Minibinder design against Chitinophagaceae shikimate kinase

The target was shikimate kinase from Chitinophagaceae: MKIFLIGFMGSGKSYWGRRWAERYGLPFIDLDQQVEQSEHETIAAVFEKKGEAYFRETETSCLRGFSQHESFIMACGGGVPCFHDNIQWMNEQGTTVYLAADPPLLLERLIHEKDKRPLLKELDHPALLSFIENKLSERSVFYNQAKLVLPVNELNENSLSQLVTINQ

The starting binder was: SNEEDKYLKEKFDFLLIKKDNVKISTSKEMDDFLKDIQKRFDKKVKEDPSLAKDKKVTETFKSELRSLRNLAKAIEIH

Folding the sequences together gives this model.
């Protein structure tokens, strides 16, 4: 059973991916970490030094390297579904699960740890919200091709129970 | 503090933008936006040089721009 968690940065893919993997006895895979291990560099450094096209090709190669694996829950980077027909490939391999959050919730999560100074909120928040809205709009064409769509504010330990037949 | 927060809001009032006027879709557009904000700040400093000497103002401004740039890059990558 192959489960691919997709969605925007801040949707909780790694957090819930680890919890569900433990619950169902599946290996947890963080695709970003797989790319970093393959390149012996951080993703930021790869993107900066070798460019987006190279990074997206490497990311796709790492993803498709799991074709021969039997079972896992994978947290996929937010751009993964949007390139190289990866969403179609993942849907042929197993079950895609989109962790869906609205831009205001994503903004709140992405700023929470950094913004202890509300004074520039009137500058920062409109710029970030616009960026999140537009980026999510671009990516939603791919995210909405997921086999299962789960609202982030409704996630719990049992959210994947209809995919995993634990009672059987 | 509440007093420090009011002081900083006053000093950055010239940077306020309305949500409807902000359209940023890419990391490059975010970078261009931040460059424009930097230019507005530099112009204000020429009009009021005491801003460049105010450590609270300069450190807050620099930190906020860096945070926005880094977050936009992270969203693009991840």
């Amino acid at each position: 059973m192959k489960i691919f968690l997709i969605g925007f940065m801040g949707s909780g893919k790694s957090y819930w991916g680890r919890r569900w993997a433990e619950r169902y006895g599946l290996p947890f895979i963080d695709l970003d970490q797989q790319v970093e291990q393959s390149e012996h560099e951080t993703i930021a450094a790869v993107f900066e030094k070798k460019g987006e096209a190279y990074f997206r090709e490497t990311e796709t190669s790492c993803l498709r390297g799991f074709s021969q694996h039997e079972s896992f829950i994978m947290a996929c980077g937010g751009g993964v579904p949007c390139f190289h027909d990866n969403i179609q490939w993942m849907n042929e391999q197993g079950t895609t699960v989109y962790l869906a959050a609205d831009p205001p919730l994503l903004l709140e999560r992405l700023i929470h740890e950094k913004d202890k100074r509300p004074l520039l909120k009137e500058l920062d928040h409109p710029a970030l919200l616009s960026f999140i809205e537009n980026k999510l709009s671009e990516r939603s064409v791919f995210y909405n091709q997921a086999k299962l769509v789960l609202p982030v504010n409704e996630l719990n330990e049992n959210s994947l129970s209809q995919l995993v037949t634990i009672n059987q | 503090s509440n007093e420090e927060d009011k002081y900083l809001k006053e000093k950055f009032d010239f940077l306020l933008i309305k949500k409807d006027n902000v359209k940023i879709s890419t990391s490059k557009e975010m970078d261009d936006f931040l460059k424009d904000i930097q230019k507005r700040f530099d112009k204000k400093v020429k009009e009021d040089p005491s801003l460049a000497k105010d450590k609270k103002v300069t450190e807050t401004f620099k930190s906020e721009l860096r945070s926005l740039r880094n977050l936009a890059k992270a969203i693009e990558i991840h």

However believable they seem, the structures and binding effects described here were all computed, and none was measured.

Design 1 introduced L68F and I75D into the starting binder, the initial reference, and the modelled interaction became far weaker. Both positions lay in helix 4, where L68 had rested against target D124 and L128. I75 had sat among target F8, L110 and F131, with its backbone hydrogen-bonded to target R139. The mutant could not be placed reliably on the target. A carboxylate in that nonpolar patch was a likely cause, although the bulkier F68 may have contributed. Neither mutation was kept.

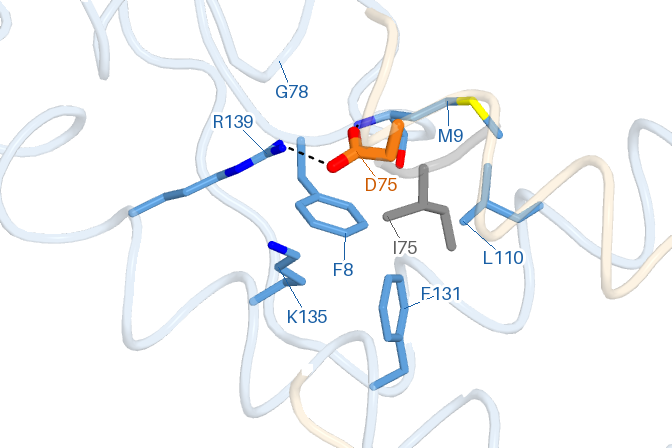
I75D near target F8, L110, F131 and R139, with the old side chain in gray, the new one in orange and target residues in blue. Throughout, dashed lines are the polar contacts of just the one model drawn; the text counts only contacts that most of the models share.

Design 2 carried the loop mutation L15R, which strengthened the modelled interaction. The leucine had only grazed target L123, whereas the arginine lay against target E122, whose negative charge probably suited it. Binder F14 also gained contact with target L120, while binder V22 and H78 lost contact with target P126 and M9, respectively. This design became the reference.

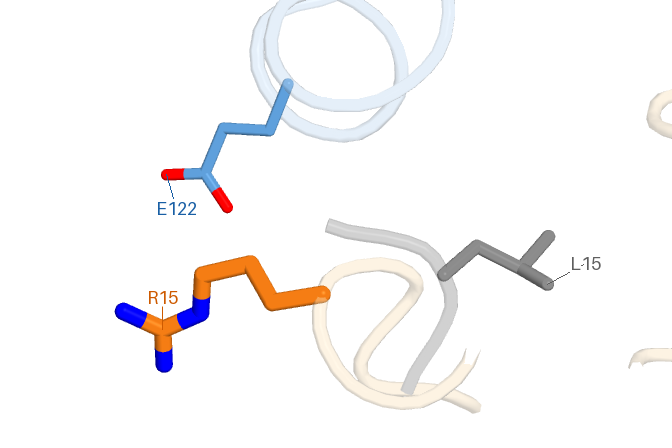
L15R beside target E122, with the old binder laid onto the new pose.

Design 3, with L71I in helix 4, left the modelled interaction about the same. Both isomers touched target L110 and L128, suggesting that this patch accepted either branching pattern. New contacts elsewhere, including a salt bridge from binder K18 to target E122, brought no clear benefit, and L71 stayed.

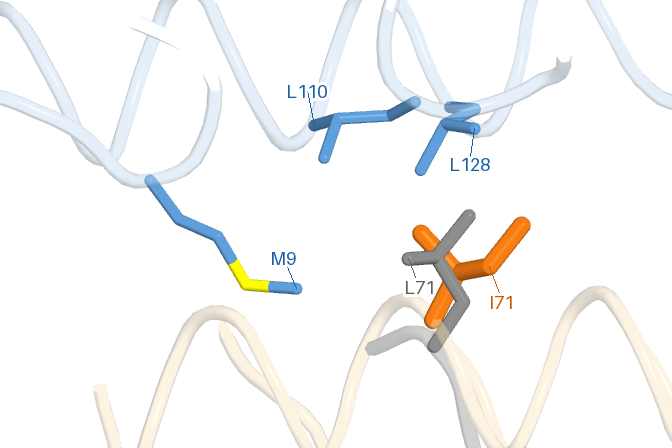
L71I with target M9, L110 and L128.

Design 4 combined S27L and M30F in helix 2, and the modelled interaction grew stronger. Position 27 only brushed target F131 with either side chain. F30 retained the methionine's contacts with target A127 and F131 and also reached L128. Elsewhere, binder E64 no longer sat near the like charge of target D124, and binder H78 regained target M9. Fuller coverage of a nonpolar surface by the ring was a reasonable explanation, but neither mutation was tested alone. Both entered the reference.

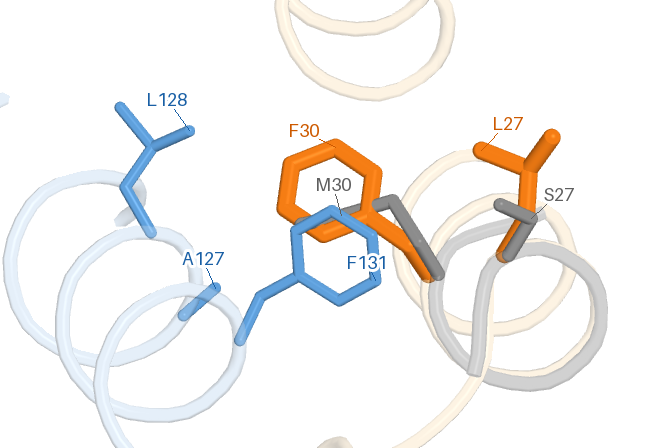
M30F and S27L with target A127, L128 and F131.

In design 5, the loop mutation I24N made the modelled interaction much weaker. I24 had lain against target A127 and F131 while its backbone hydrogen-bonded to target S130, F131 and N134. The asparagine still touched F131 and bonded to the backbone of A127, but the earlier hydrogen bonds were gone. The nonpolar side chain had probably held the loop in position to form them. The reference kept I24.

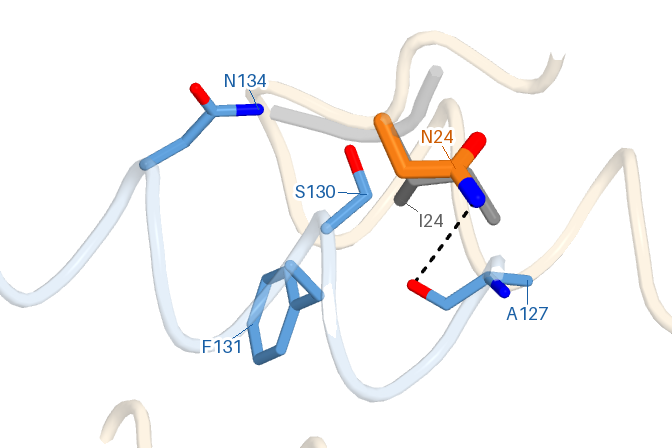
I24N with target A127, S130, F131 and N134.

Design 6 changed the neighboring loop residue with K23Q, and the modelled interaction was essentially unchanged. The lysine had skimmed target S130, and the glutamine only skimmed S130 and N134, so apparently little was at stake in the exchange. The mutation was not retained.

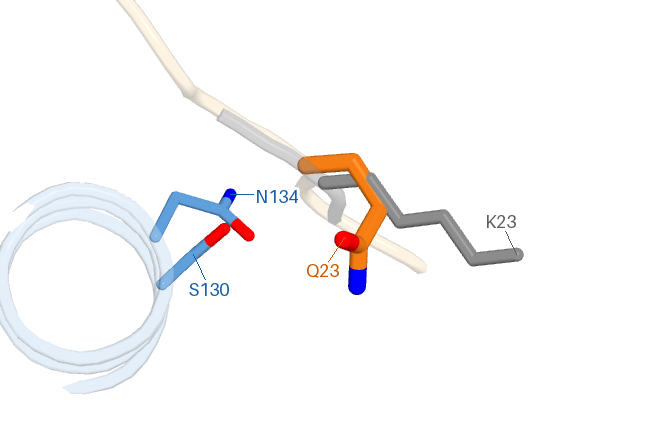
K23Q near target S130 and N134.

Design 7 placed K23N at the same position, with no appreciable effect on the modelled interaction. The asparagine hydrogen-bonded to target N134, and the backbone of binder V22 gained a bond to target S130. However, the main-chain bond between binder I24 and target F131 disappeared, possibly offsetting those gains. The reference stood.

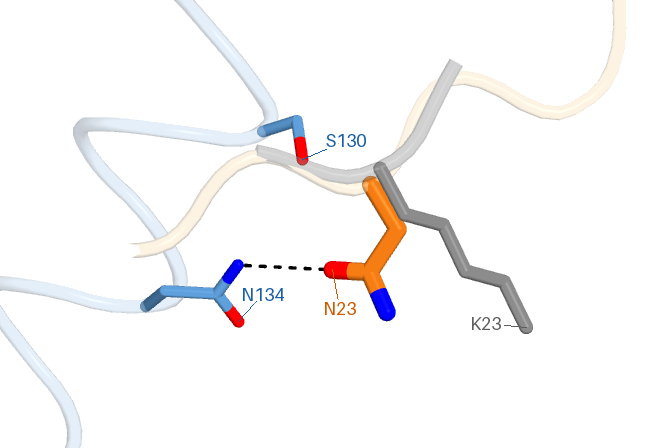
K23N near target S130 and N134.

With T60Y in helix 4, design 8 held the modelled interaction roughly level. The threonine had made no consistent target contact, while the tyrosine reached target L119 and L120 and hydrogen-bonded to the L119 backbone. Binder E64 also came close to target D124 again, and repulsion between the acids may have cancelled any benefit. T60 was kept.

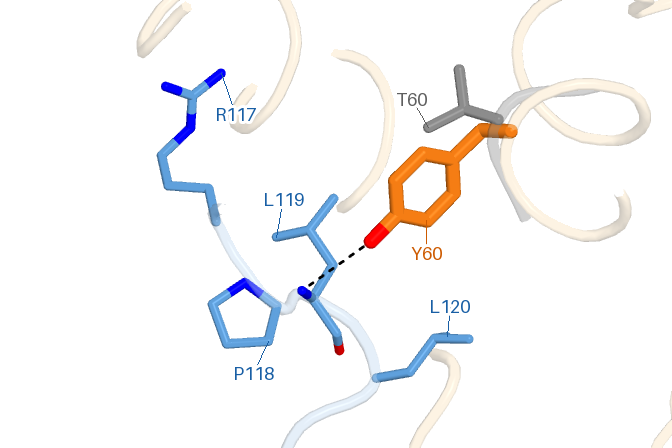
T60Y with target R117, P118, L119 and L120.

Design 9 carried I77S at the end of helix 4, and the modelled interaction stayed much as it was. The isoleucine had touched target I43, A44, F47 and F55. The serine retained only F47, along with the bond from its backbone to target R56. A new salt bridge between binder E64 and target R117 may have compensated, but the contacts did not clearly explain the tolerance. The reference retained I77.

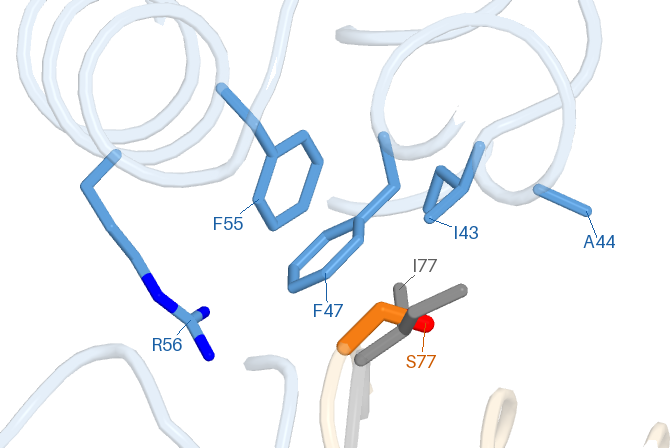
I77S with target I43, A44, F47, F55 and R56.

Design 10 paired L8V in helix 1 with E64N in helix 4, which made no real difference to the modelled interaction. The smaller valine still reached target L119. At position 64, the glutamate had touched only L119, and the asparagine added target R117 and L120. Neither mutation was carried forward despite this wider contact.

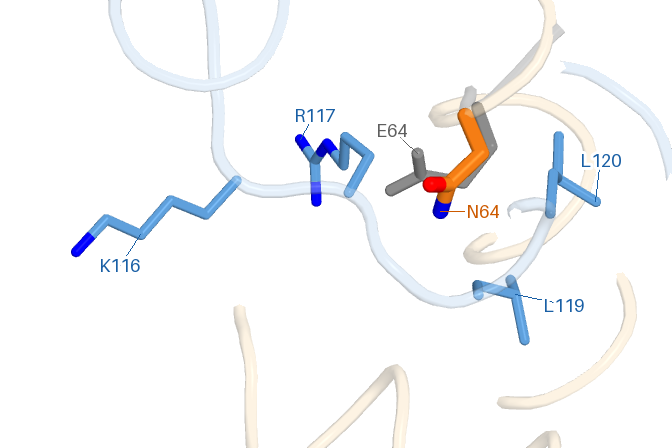
E64N with target K116, R117, L119 and L120.

Design 11 brought together K9E in helix 1 and A72L in helix 4, and the modelled interaction weakened. E9 settled against target L119, which the lysine had scarcely reached. L72 added target L128 to the alanine's contact with target F131, but binder F30 lost F131 and binder E64 lost L119. The leucine may have crowded F30, or the charge reversal may have been unfavorable near target E122; the pair could not distinguish these. Both were dropped.

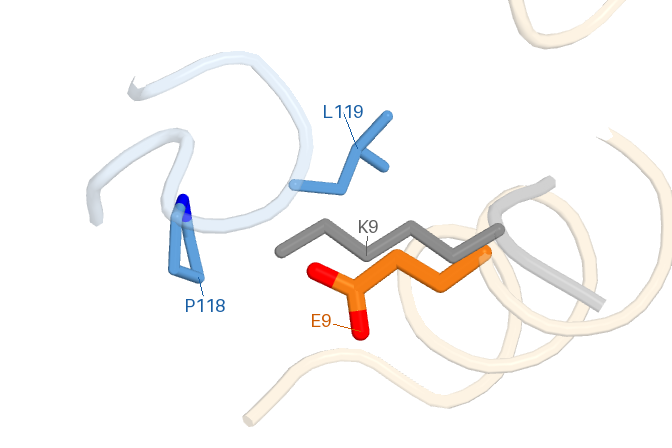
K9E beside target P118 and L119.

In design 12, E64Y in helix 4 produced a stronger modelled interaction. Where the glutamate had met only target L119, the tyrosine spread across target L119, L120, L123 and H125 and hydrogen-bonded to H125. A neutral ring with a polar tip appeared well suited to this leucine-rich stretch. In helix 1, binder N2 and D5 gained contact with target P118, and D5 bonded to the L119 backbone, although binder F14, I17 and S25 gave up some packing. This design became the reference.

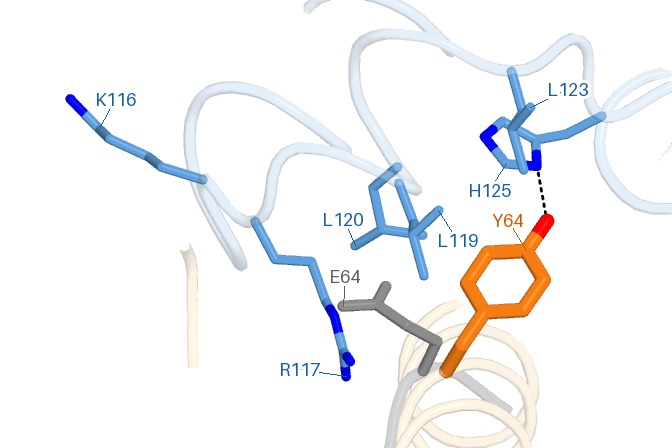
E64Y with target L119, L120, L123 and H125.

Design 13 changed that position again with Y64R, giving a weaker modelled interaction. The arginine formed salt bridges with target D115 and D124 but lay near the positive target R117, and of the tyrosine's partners it kept only L120. Binder D5 also lost its bond to target L119, and binder K9 its salt bridge to target E122. The new ion pairs apparently could not replace the ring's packing and hydrogen bond, and Y64 stayed.

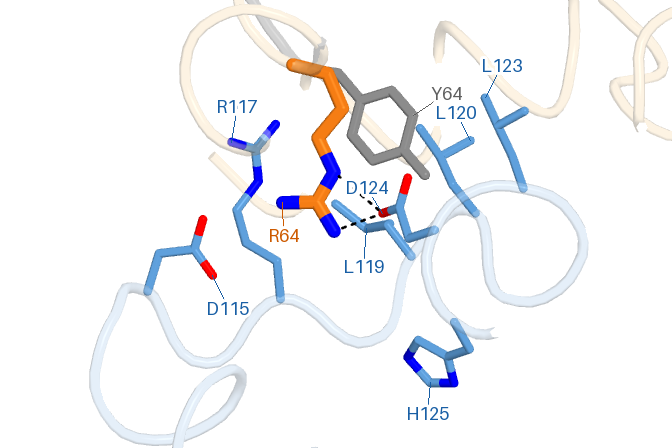
Y64R with target D115, R117, L120, D124 and H125.

Design 14 combined N2Y in helix 1 with the loop mutation I24H, and the modelled interaction came out weaker. Position 2 touched target P118 either way. H24 still lay against target A127 and F131 but lacked the backbone bonds to target S130 and N134, and binder S25 lost its own bond to N134. The resemblance to I24N pointed toward position 24, though an effect of N2Y could not be excluded. Neither was kept.

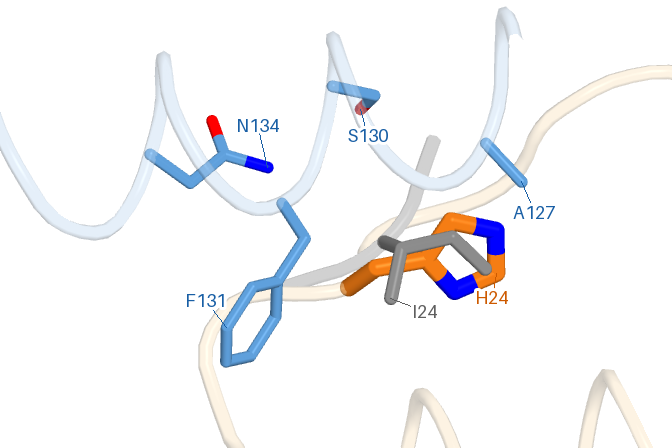
I24H with target A127, S130, F131 and N134.

In design 15, Y64E and I77Y in helix 4 together weakened the modelled interaction. The restored glutamate hydrogen-bonded to the backbone of target L119 but lacked the tyrosine's broad packing, and binder D5 lost its salt bridge to target R117. Y77 kept target A44, F47 and R56 and bonded to target E48, while losing I43 and F55. Undoing E64Y plausibly accounted for some of the decline, but the share of I77Y was unknown. The reference was unchanged.

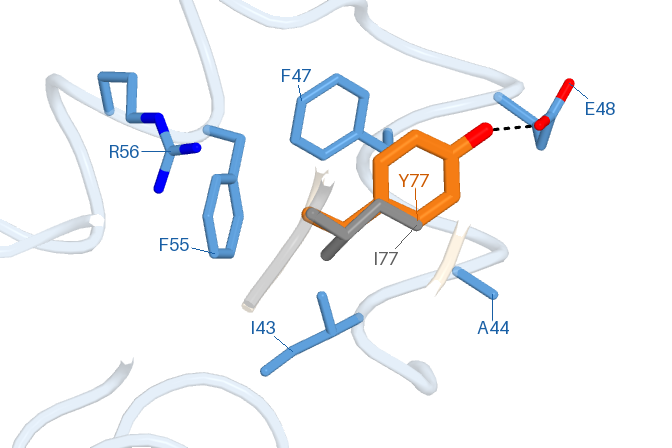
I77Y with target I43, A44, F47, E48, F55 and R56.

The best binder overall was design 12, carrying L15R, S27L, M30F and E64Y, with a modelled interaction far stronger than at the start. Its sequence was: SNEEDKYLKEKFDFRLIKKDNVKISTLKEFDDFLKDIQKRFDKKVKEDPSLAKDKKVTETFKSYLRSLRNLAKAIEIH

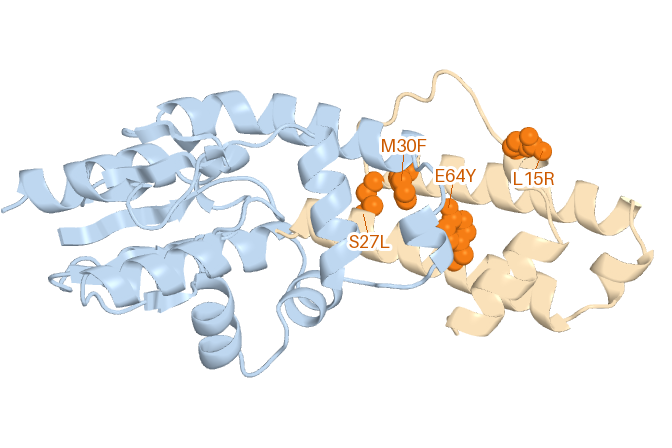
The final complex, with the target in pale blue, the binder in pale orange and the side chains changed by L15R, S27L, M30F and E64Y as orange spheres.

Taken together, the predictions favored nonpolar coverage of the target from L119 to F131, supported by backbone hydrogen bonds. On the binder, this meant tyrosine at 64 against target L119, L120, L123 and H125, and isoleucine at 24 against target A127 and F131. Phenylalanine at 30 was favored together with leucine at 27, arginine was preferred to leucine at 15, and either leucine or isoleucine served at 71. At the binder's tail, I75 filled the patch around target F8, L110 and F131, while the backbone of residues 75 to 78 bonded to target R139, R56, G78 and G79.

The predictions disfavored asparagine at binder position 24 and trading Y64 for arginine. Histidine at 24, aspartate at 75 and larger residues at 68 or 72 also looked best avoided, though each was seen only alongside another mutation. Extra hydrogen bonds from positions 23 and 60 offered no predicted advantage.